# Reviewing an antibody Fv against a DUF433 domain-containing protein

The target is a DUF433 domain-containing protein, or possibly one domain of it. The site combines loops carrying basic side chains with a helical surface of glutamates and nonpolar residues.

Target sequence: MIELTVKVLEFNCLCMVDVVVDEDVRHGKPIIEGTRVTVEEVLGMLEAGMEFDEIKSEYGVEKEGVQAAVRYASSFMKGEKTGSLA

Starting antibody Fv: VH: EVQLVESGGGLVQPGRSLRLSCTASGFYFRFSDMSWVRQAPGKGLEWVAEIERPDDDAHTEYAESVKGRFTISRDDSKSIVYLQMNSLRTEDTALYYCTRDKYPQVDEEGLFDHSLDVWGKGTTVTVSS VL: DIQMTQSPSSVSASVGDRVTITCRASQSIYSLLNWYQQKPGKAPKLLIYAASTLQSGVPSRFSGSGSGTDFTLTISSLQPEDFASYFCQQGADLPLTFGGGTKVEME

Co-folded model of the target and the binder:
């Protein structure tokens, strides 16, 4: 019970990786926090068939960052966000 | 296998032009920023130019010593980086390397490392009268 | 521009020796410092990035340390294939700039 509770808390902290906009990085495109990789690029890497391990090793985006990119893109389909993914 | 192969070097007179090519293979070229770095005989390394990936509109930057004379460009359909070198001077004599900018995996707050993780063998440019 | 001062310019050493090369930046570059090895007639090879992270395939006898302005590359036990020139490079800002190099040669 206690061990499971600790793992859930650690997982929740990791799931707080977010998409951010910094006008000084990638010309203000949405990027994965802590990287220079845009949401659009993560989706393109997935479209190209890259595995999570390759995305991490070659581009520095952790699995949680990939999930954040997908979640961000999905929010436009649900109407939760308005903005540019370009 | 990740590879960069440069070509187009040669012996030219001052004031003339050359175009270098760099063919990339073994990685997703469209997601990579690319640079040229040169090394004059018996000298250290000098960064020359960079070109960002097409998703950043292929933005370019140049060393002050070459600005206005050199143009970096890319053809993502062929996975090639070019360096057009105009108004060549004797001080442009060097071995020219094509490089991939890893750009990067440093987990520092808002700070990213330009590290050149793949290099070609280089192509020699000699400018001599 | 960020100037990189590398020392020594050359080192005479024997197989098995511990070799230390230093690099100083003219302003803080945090941990944004890279190390390259270059053998005669060959292209540079990335050894270490972000001051202390080994590039894939680089032997563990190579290590890097430092932050801010002062950085060190250490070869813990020199091997015959390690006789080469070594360069630091700051990756913090354009133009990218390199140290003057350190030639490690057989005593």
């Amino acid at each position: 019970m206690i061990e499971l509770t600790v793992k859930v808390l650690e997982f929740n902290c990791l799931c707080m990786v977010d998409v951010v906009v910094d006008e000084d990085v990638r010309h203000g495109k949405p990027i994965i926090e802590g990287t220079r990789v845009t949401v659009e690029e993560v989706l393109g890497m997935l479209e190209a068939g890259m595995e999570f391990d390759e995305i991490k090793s070659e581009y520095g985006v952790e699995k949680e960052g990939v999930q954040a990119a997908v979640r961000y893109a999905s929010s436009f389909m649900k109407g939760e966000k308005t903005g540019s993914l370009a | 296998e990740v590879q960069l192969v440069e070509s187009g070097g040669g012996l030219v007179q001052p004031g003339r032009s050359l175009r270098l090519s760099c063919t990339a293979s073994g990685f997703y070229f469209r997601f990579s920023d690319m640079s040229w770095v040169r090394q004059a005989p018996g000298k250290g390394l000098e960064w020359v130019a960079e070109i960002e990936r097409p998703d950043d509109d292929a933005h370019t930057e140049y060393a002050e010593s070459v600005k206005g004379r050199f143009t970096i460009s890319r053809d993502d359909s062929k996975s090639i980086v070019y360096l057009q070198m105009n108004s060549l001077r004797t001080e442009d004599t060097a071995l020219y390397y094509c490089t991939r900018d890893k750009y990067p995996q440093v987990d520092e707050e808002g700070l990213f490392d330009h590290s050149l993780d793949v290099w070609g063998k280089g192509t020699t440019v000699t400018v001599s009268s | 521009d960020i100037q990189m001062t590398q020392s020594p310019s050359s080192v005479s050493a024997s197989v098995g020796d511990r070799v230390t090369i230093t690099c100083r930046a003219s302003q803080s570059i945090y941990s944004l410092l890279n190390w390259y090895q270059q053998k005669p007639g060959k292209a540079p090879k990335l050894l270490i990035y972000a001051a202390s992270t080994l590039q894939s395939g680089v032997p563990s006898r190579f290590s890097g340390s430092g932050s801010g302005t002062d950085f060190t590359l250490t070869i813990s036990s020199l091997q015959p294939e390690d006789f080469a020139s070594y360069f630091c490079q700051q990756g913090a800002d354009l133009p990218l700039t390199f140290g003057g190099g350190t030639k490690v040669e057989m005593e």

All structures and binding effects here come from computation, not measurement. Numbering runs sequentially along each chain. Binder residues are marked heavy or light, and unmarked ones belong to the target.

## Step 1: Heavy Gln105 to Tyr

Swapping heavy Gln105 to Tyr in CDR-H3 leaves predicted binding about the same. The glutamine only grazes target Gly60, while the tyrosine rests against Gly34. The ring brings no evident advantage, so the starting design stays.

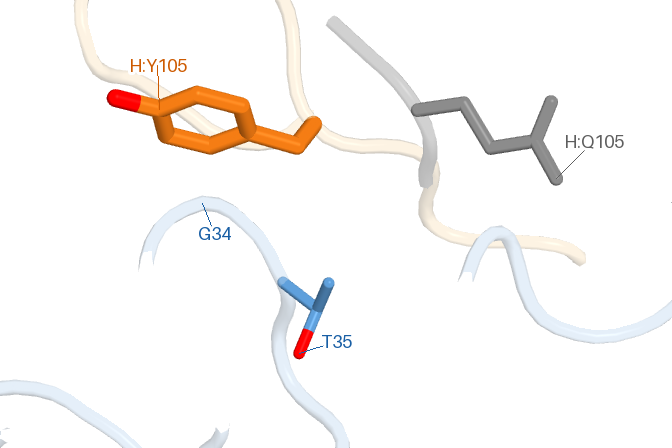
Heavy Gln105 to Tyr, with the old binder laid onto the new pose, the old side chain gray, the new one orange, and target Gly34 and Thr35 blue. These views use one predicted model apiece and draw its polar contacts as dashes; the text follows the consensus of the predictions, so the two can differ.

## Step 2: Heavy Glu52 to Ser

In CDR-H2, heavy Glu52 to Ser is predicted to make little difference and is not kept. The short serine gives up a hydrogen bond to target His27, and heavy Asp56 loses its salt bridge with Lys29. These contacts seem dispensable in this setting.

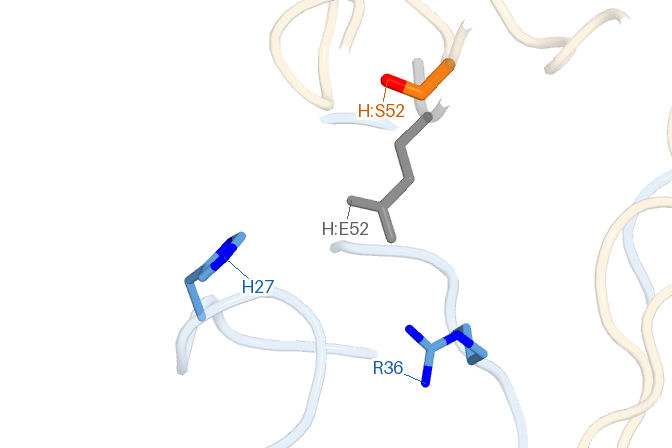
Heavy Glu52 to Ser, beside target His27 and Arg36.

## Step 3: Heavy Arg53 to Lys

Predicted binding holds level with heavy Arg53 to Lys, also in CDR-H2. Either side chain forms a salt bridge with target Glu41 despite lying near the positive Arg26, which suggests that the charge matters more than the group carrying it. Arginine stays.

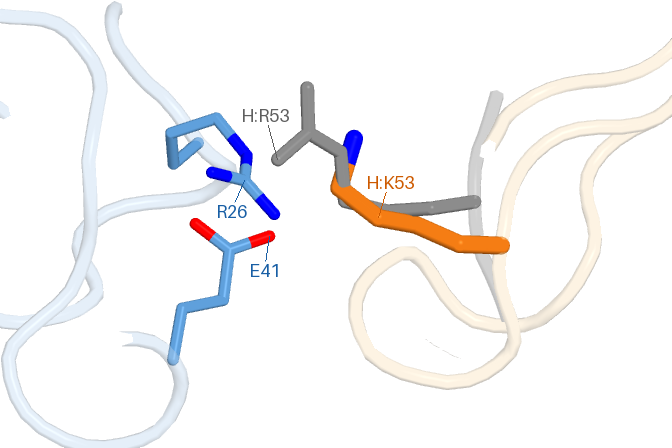
Heavy Arg53 to Lys, with target Arg26 and Glu41.

## Step 4: Heavy Tyr28 to His

Heavy Tyr28 to His, in CDR-H1, is predicted to boost binding. Tyrosine lies against target Ala48 and Met50. Histidine gives up Ala48 but keeps Met50 and adds a hydrogen bond to Glu54, so a small polar ring may suit this border between nonpolar and acidic surface. This becomes the best design so far.

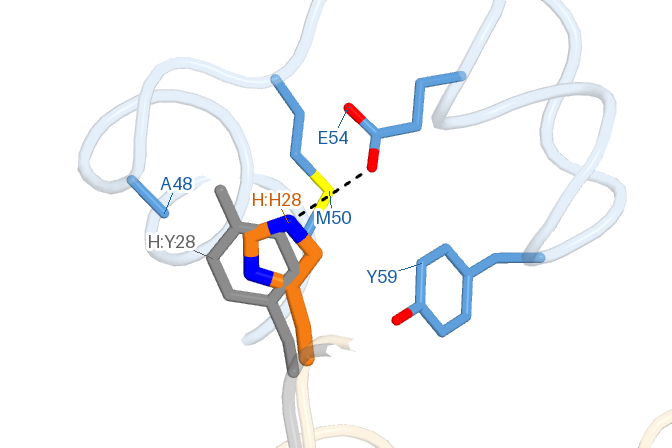
Heavy Tyr28 to His, among target Ala48, Met50, Glu54 and Tyr59.

## Step 5: Heavy Arg30 to Lys

The CDR-H1 swap of heavy Arg30 to Lys has no clear effect on predicted binding. Arginine only brushes target Gly44 and Ala48, and lysine makes no lasting contact, so there is probably little to lose. The swap is dropped.

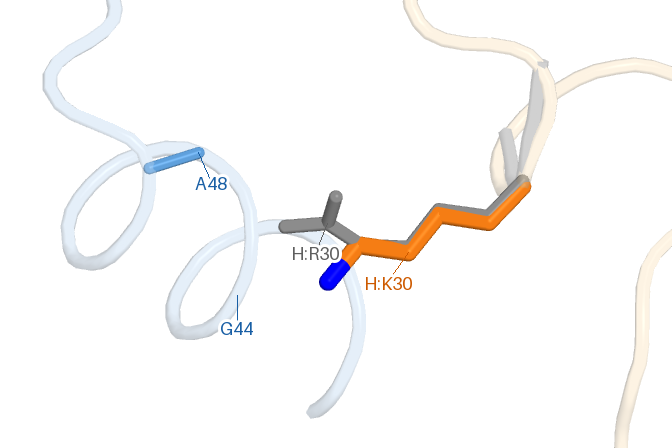
Heavy Arg30 to Lys, near target Gly44 and Ala48.

## Step 6: Heavy Pro104 to Ala

Changing heavy Pro104 to Ala in CDR-H3 is predicted to boost binding greatly. Proline leans on target Arg36, whereas alanine has no stable contact of its own. The gains appear on either side: heavy Tyr103 hydrogen-bonds to Arg36, and heavy Gln105 settles against Thr35 and hydrogen-bonds to the Gly60 backbone.

Proline restricts the backbone, so removing it plausibly lets the loop place these neighbors better. The swap joins heavy His28 in the best design so far.

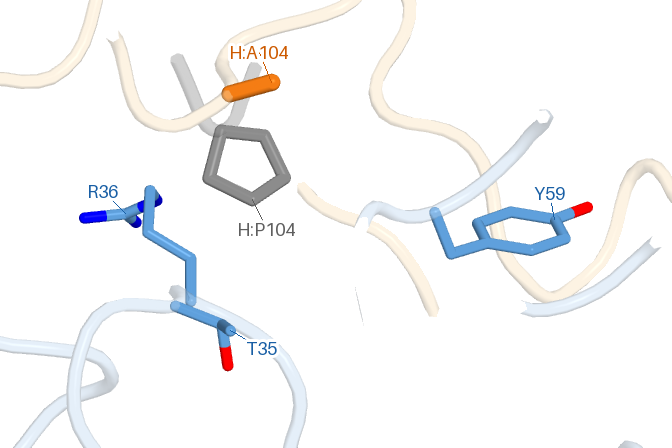
Heavy Pro104 to Ala, with target Thr35, Arg36 and Tyr59.

## Step 7: Heavy His28 to Tyr, Gln105 to Tyr and His114 to Gln

Together, heavy His28 to Tyr, heavy Gln105 to Tyr and heavy His114 to Gln are predicted to diminish binding, and none is kept. Heavy Tyr28 regains target Ala48, while heavy position 114, in CDR-H3, has no regular partner either way. Heavy Tyr105 trades Thr35 and the Gly60 hydrogen bond for Gly34. Target Arg36 also loses its salt bridge with heavy Glu52 and its hydrogen bond with heavy Tyr103.

The glutamine has more to lose than in step 1, though the combination cannot isolate its share.

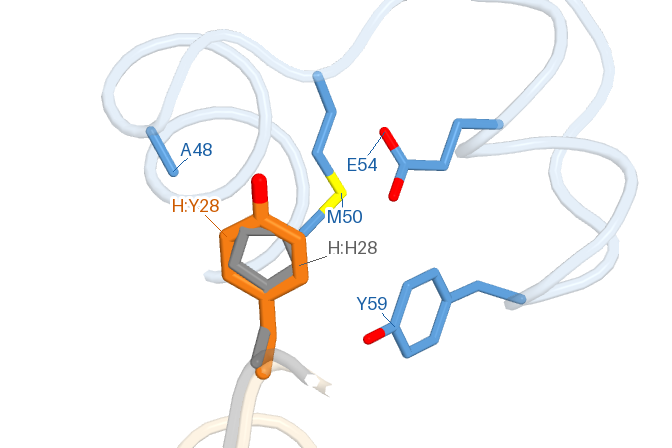
Heavy His28 to Tyr, with target Ala48, Met50, Glu54 and Tyr59.

## Step 8: Light Ala92 to Leu

With light Ala92 to Leu in CDR-L3, predicted binding is essentially unchanged. Neither residue engages the target consistently, so the added nonpolar bulk seems to find no use. Alanine remains.

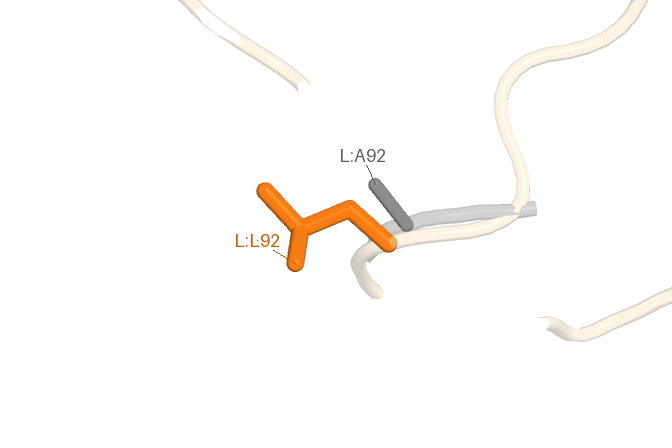
Light Ala92 to Leu, with no target residue close enough to be drawn.

## Step 9: Heavy Arg53 to Pro

Heavy Arg53 to Pro is predicted to diminish binding sharply and is discarded. Proline only skims target Arg26 and Glu41, the salt bridge to Glu41 disappears, and the negative heavy Asp55 now sits against that glutamate. Heavy Gln105 also loses Thr35 and its Gly60 hydrogen bond. Since lysine is tolerated in step 3, the missing positive charge is a likely cause, perhaps compounded by proline's rigidity.

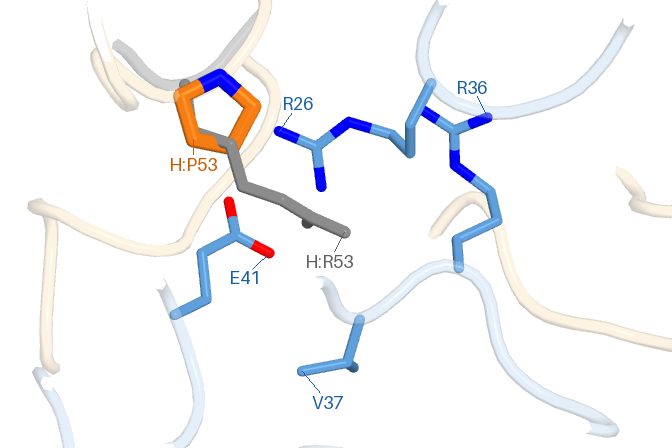
Heavy Arg53 to Pro, among target Arg26, Arg36, Val37 and Glu41.

## Step 10: Heavy Ser32 to Arg

In CDR-H1, heavy Ser32 to Arg is predicted to diminish binding greatly. The local contacts do not explain this: where serine has no lasting partner, arginine forms a salt bridge with target Glu58, hydrogen-bonds to its backbone and lies against Tyr59. However, heavy Gln105 loses Thr35 and the Gly60 hydrogen bond, so the long side chain may displace CDR-H3. Serine stays.

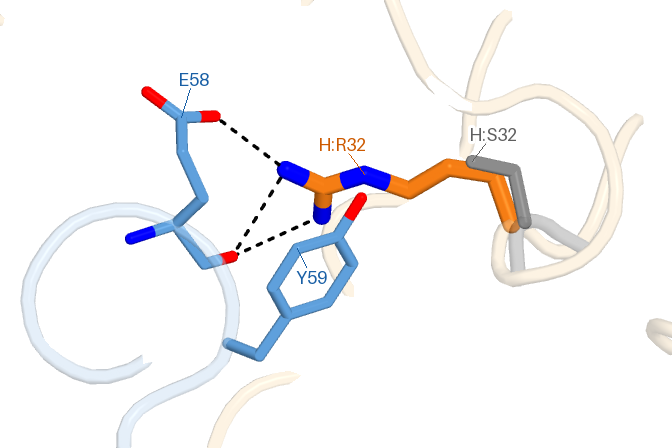
Heavy Ser32 to Arg, beside target Glu58 and Tyr59.

## Step 11: Heavy Tyr103 to Asp

Predicted binding diminishes steeply with heavy Tyr103 to Asp in CDR-H3, and the swap is rejected. Tyrosine lies against target Arg36 and hydrogen-bonds to it. An aspartate might seem a natural partner for arginine, but this variant cannot be placed reliably on the target, so its contacts are unknown. Losing the broad aromatic surface is one plausible reason for the result.

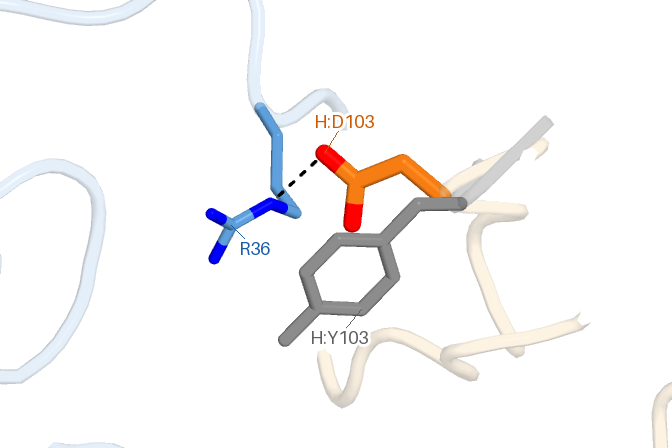
Heavy Tyr103 to Asp, with target Arg36.

## Step 12: Heavy Arg30 to Phe, Tyr103 to Trp and Phe112 to His

Combining heavy Arg30 to Phe, heavy Tyr103 to Trp and heavy Phe112 to His is predicted to diminish binding strongly. Heavy Phe30 lacks the hydrogen bond that the arginine now makes to the target Gly44 backbone. Heavy Trp103 stays against Arg36 without tyrosine's hydrogen bond. In CDR-H3, heavy His112 keeps Arg36 and meets Val25, but leaves Gly34 and Thr35.

The salt bridge from heavy Glu52 to target Arg36 goes too. No single swap can be blamed, and the set is dropped.

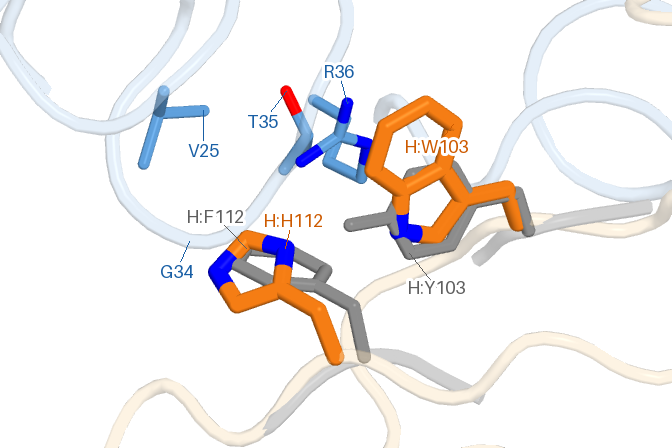
Heavy Phe112 to His and heavy Tyr103 to Trp, with target Val25, Gly34, Thr35 and Arg36.

## Step 13: Heavy Gln105 to His

On its own, heavy Gln105 to His is predicted to diminish binding. Histidine leaves target Thr35 and Gly60 to rest on Gly34 and hydrogen-bond to its backbone, while heavy Tyr103 loses its hydrogen bond to Arg36. One backbone partner apparently does not substitute for another, and glutamine is retained.

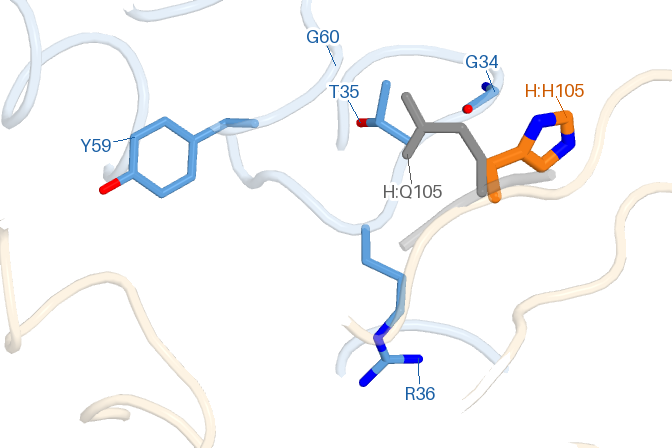
Heavy Gln105 to His, among target Gly34, Thr35, Arg36, Tyr59 and Gly60.

## Step 14: Heavy His28 to Tyr, Tyr103 to His and Gln105 to Thr

This step joins heavy His28 to Tyr, heavy Tyr103 to His and heavy Gln105 to Thr, and is predicted to diminish binding. Heavy Tyr28 adds target Ala48, and heavy His103 preserves both the close fit and the hydrogen bond with Arg36. The shorter heavy Thr105 loses Thr35 and Gly60 and hardly reaches Gly34. That is the most visible loss, though not an isolated one. The best design so far stands.

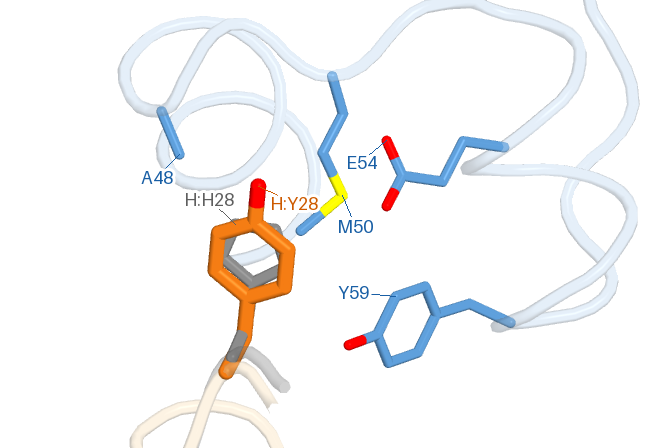
Heavy His28 to Tyr, near target Ala48, Met50, Glu54 and Tyr59.

## Step 15: Heavy His28 to Tyr, Tyr103 to Asn and Gln105 to Gly

Heavy His28 to Tyr, heavy Tyr103 to Asn and heavy Gln105 to Gly are jointly predicted to diminish binding severely. Heavy Tyr28 again adds target Ala48. Heavy Asn103 touches Arg36 without a hydrogen bond, and heavy Gly105 gives up Thr35 and Gly60 for a glancing contact with Gly34. The missing ring, a more flexible loop or both could explain the larger drop than in step 14. Nothing is carried forward.

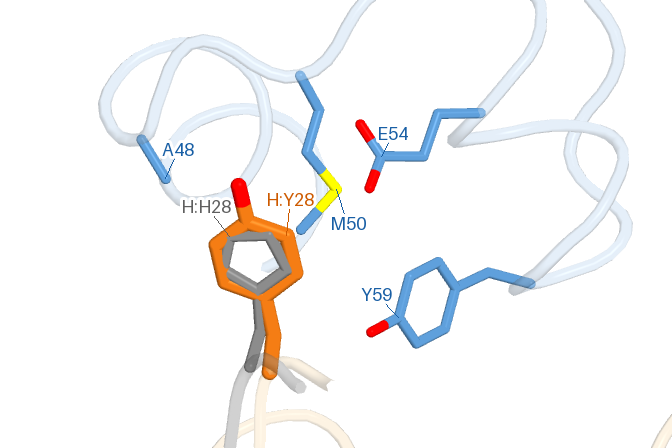
Heavy His28 to Tyr, shown with target Ala48, Met50, Glu54 and Tyr59.

## Step 16: Heavy His28 to Tyr

Taken alone, heavy His28 to Tyr leaves predicted binding about level, and histidine stays. Both rings meet target Met50, with tyrosine also reaching Ala48. In this background histidine shows no steady hydrogen bond to Glu54, which may be why its advantage from step 4 fades. The losses in steps 7, 14 and 15 therefore probably stem from the accompanying swaps.

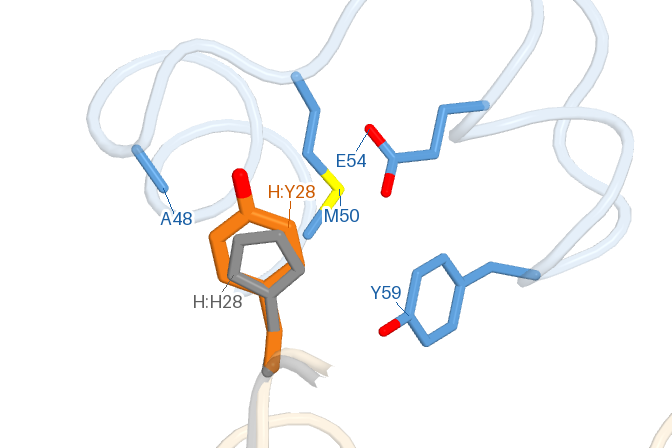
Heavy His28 to Tyr, beside target Ala48, Met50, Glu54 and Tyr59.

## Step 17: Heavy Tyr103 to Trp, heavy Asp113 to Asn and light Thr53 to Asn

Together, heavy Tyr103 to Trp, heavy Asp113 to Asn and light Thr53 to Asn are predicted to boost binding, and all enter the best design so far. Tryptophan rests on target Arg36 without tyrosine's hydrogen bond. Heavy position 113 in CDR-H3 and light position 53 in CDR-L2 have no stable target contact before or after. Heavy Arg53 fits less closely against Glu41 but keeps the salt bridge.

These contacts do not explain the gain. A broader ring over Arg36 or an indirect effect of either asparagine could contribute.

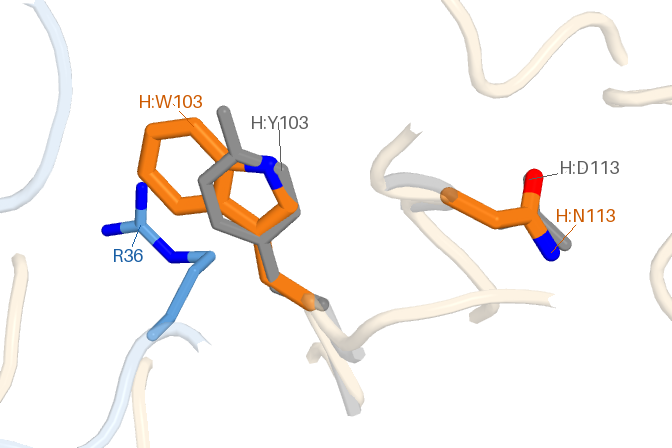
Heavy Tyr103 to Trp and heavy Asp113 to Asn, with target Arg36.

## Step 18: Heavy Ser32 to Arg, Arg53 to Pro and Trp103 to Tyr

The combination of heavy Ser32 to Arg, heavy Arg53 to Pro and heavy Trp103 to Tyr is predicted to diminish binding greatly and is not adopted. Heavy Arg32 again engages target Glu58 and Tyr59, while heavy Pro53 forfeits the Glu41 salt bridge and a hydrogen bond to the Arg36 backbone. Heavy Tyr103 still lies against Arg36. Elsewhere, polar contacts to target Gly44, Lys29 and His27 are lost. The result agrees with steps 9 and 10, where the proline and the arginine are each costly alone.

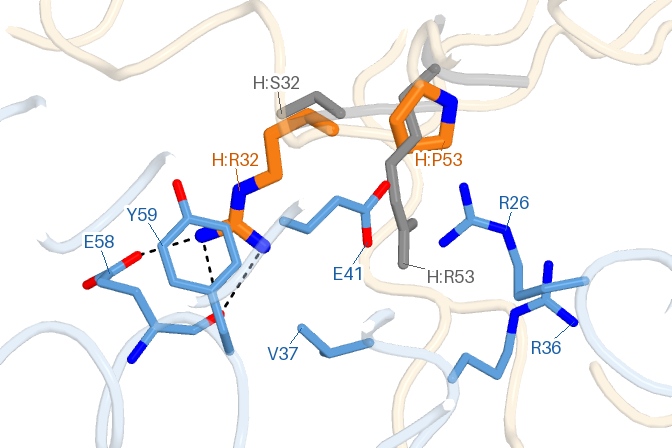
Heavy Arg53 to Pro and heavy Ser32 to Arg, with target Arg26, Arg36, Val37, Glu41, Glu58 and Tyr59.

## The best design overall

The step 17 design ranks highest and is predicted to bind far better than the start, with a confidently modelled interface. It carries heavy Tyr28 to His, heavy Tyr103 to Trp, heavy Pro104 to Ala, heavy Asp113 to Asn and light Thr53 to Asn.

Final sequence: VH: EVQLVESGGGLVQPGRSLRLSCTASGFHFRFSDMSWVRQAPGKGLEWVAEIERPDDDAHTEYAESVKGRFTISRDDSKSIVYLQMNSLRTEDTALYYCTRDKWAQVDEEGLFNHSLDVWGKGTTVTVSS VL: DIQMTQSPSSVSASVGDRVTITCRASQSIYSLLNWYQQKPGKAPKLLIYAASNLQSGVPSRFSGSGSGTDFTLTISSLQPEDFASYFCQQGADLPLTFGGGTKVEME

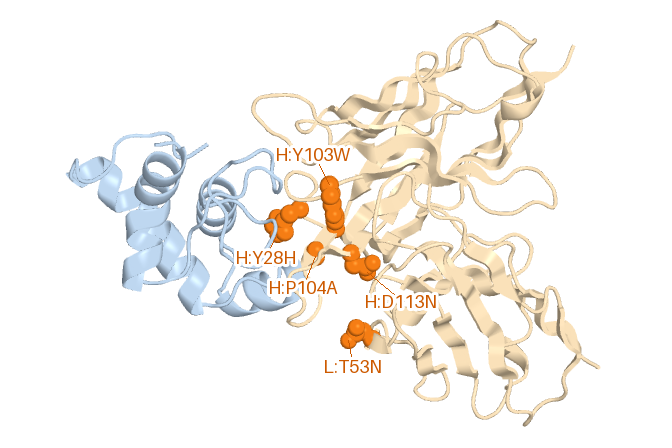
The whole final complex, with the target pale blue, the binder pale orange and the side chains that differ from the start as orange spheres.

## What this target wants from a binder

The heavy chain carries the modelled interface. In CDR-H3, the predictions favor an aromatic ring at heavy 103 against target Arg36, either tyrosine or, with its accompanying swaps, tryptophan. They prefer alanine to proline at heavy 104 and, with that alanine present, glutamine at heavy 105 to reach Thr35 and the Gly60 backbone. Heavy Phe112 covers target Val25 and Gly34 through Arg36, though it is never varied alone.

In CDR-H2, they favor a positive side chain at heavy 53 opposite target Glu41. Heavy Asp55 and heavy Asp56 pair with Lys29, while heavy His59 and the apparently replaceable heavy Glu52 meet His27. In CDR-H1, heavy Phe31, never varied, lies across the surface around target Met45, Met50 and Tyr59. Heavy 28 takes either tested ring against Met50, with histidine's advantage depending on the background.

The predictions argue against proline at heavy 53 or 104, aspartate at heavy 103, and arginine in place of the small heavy Ser32. They tend to favor swaps that preserve the fit of CDR-H3 over those that add an attractive local contact at its expense.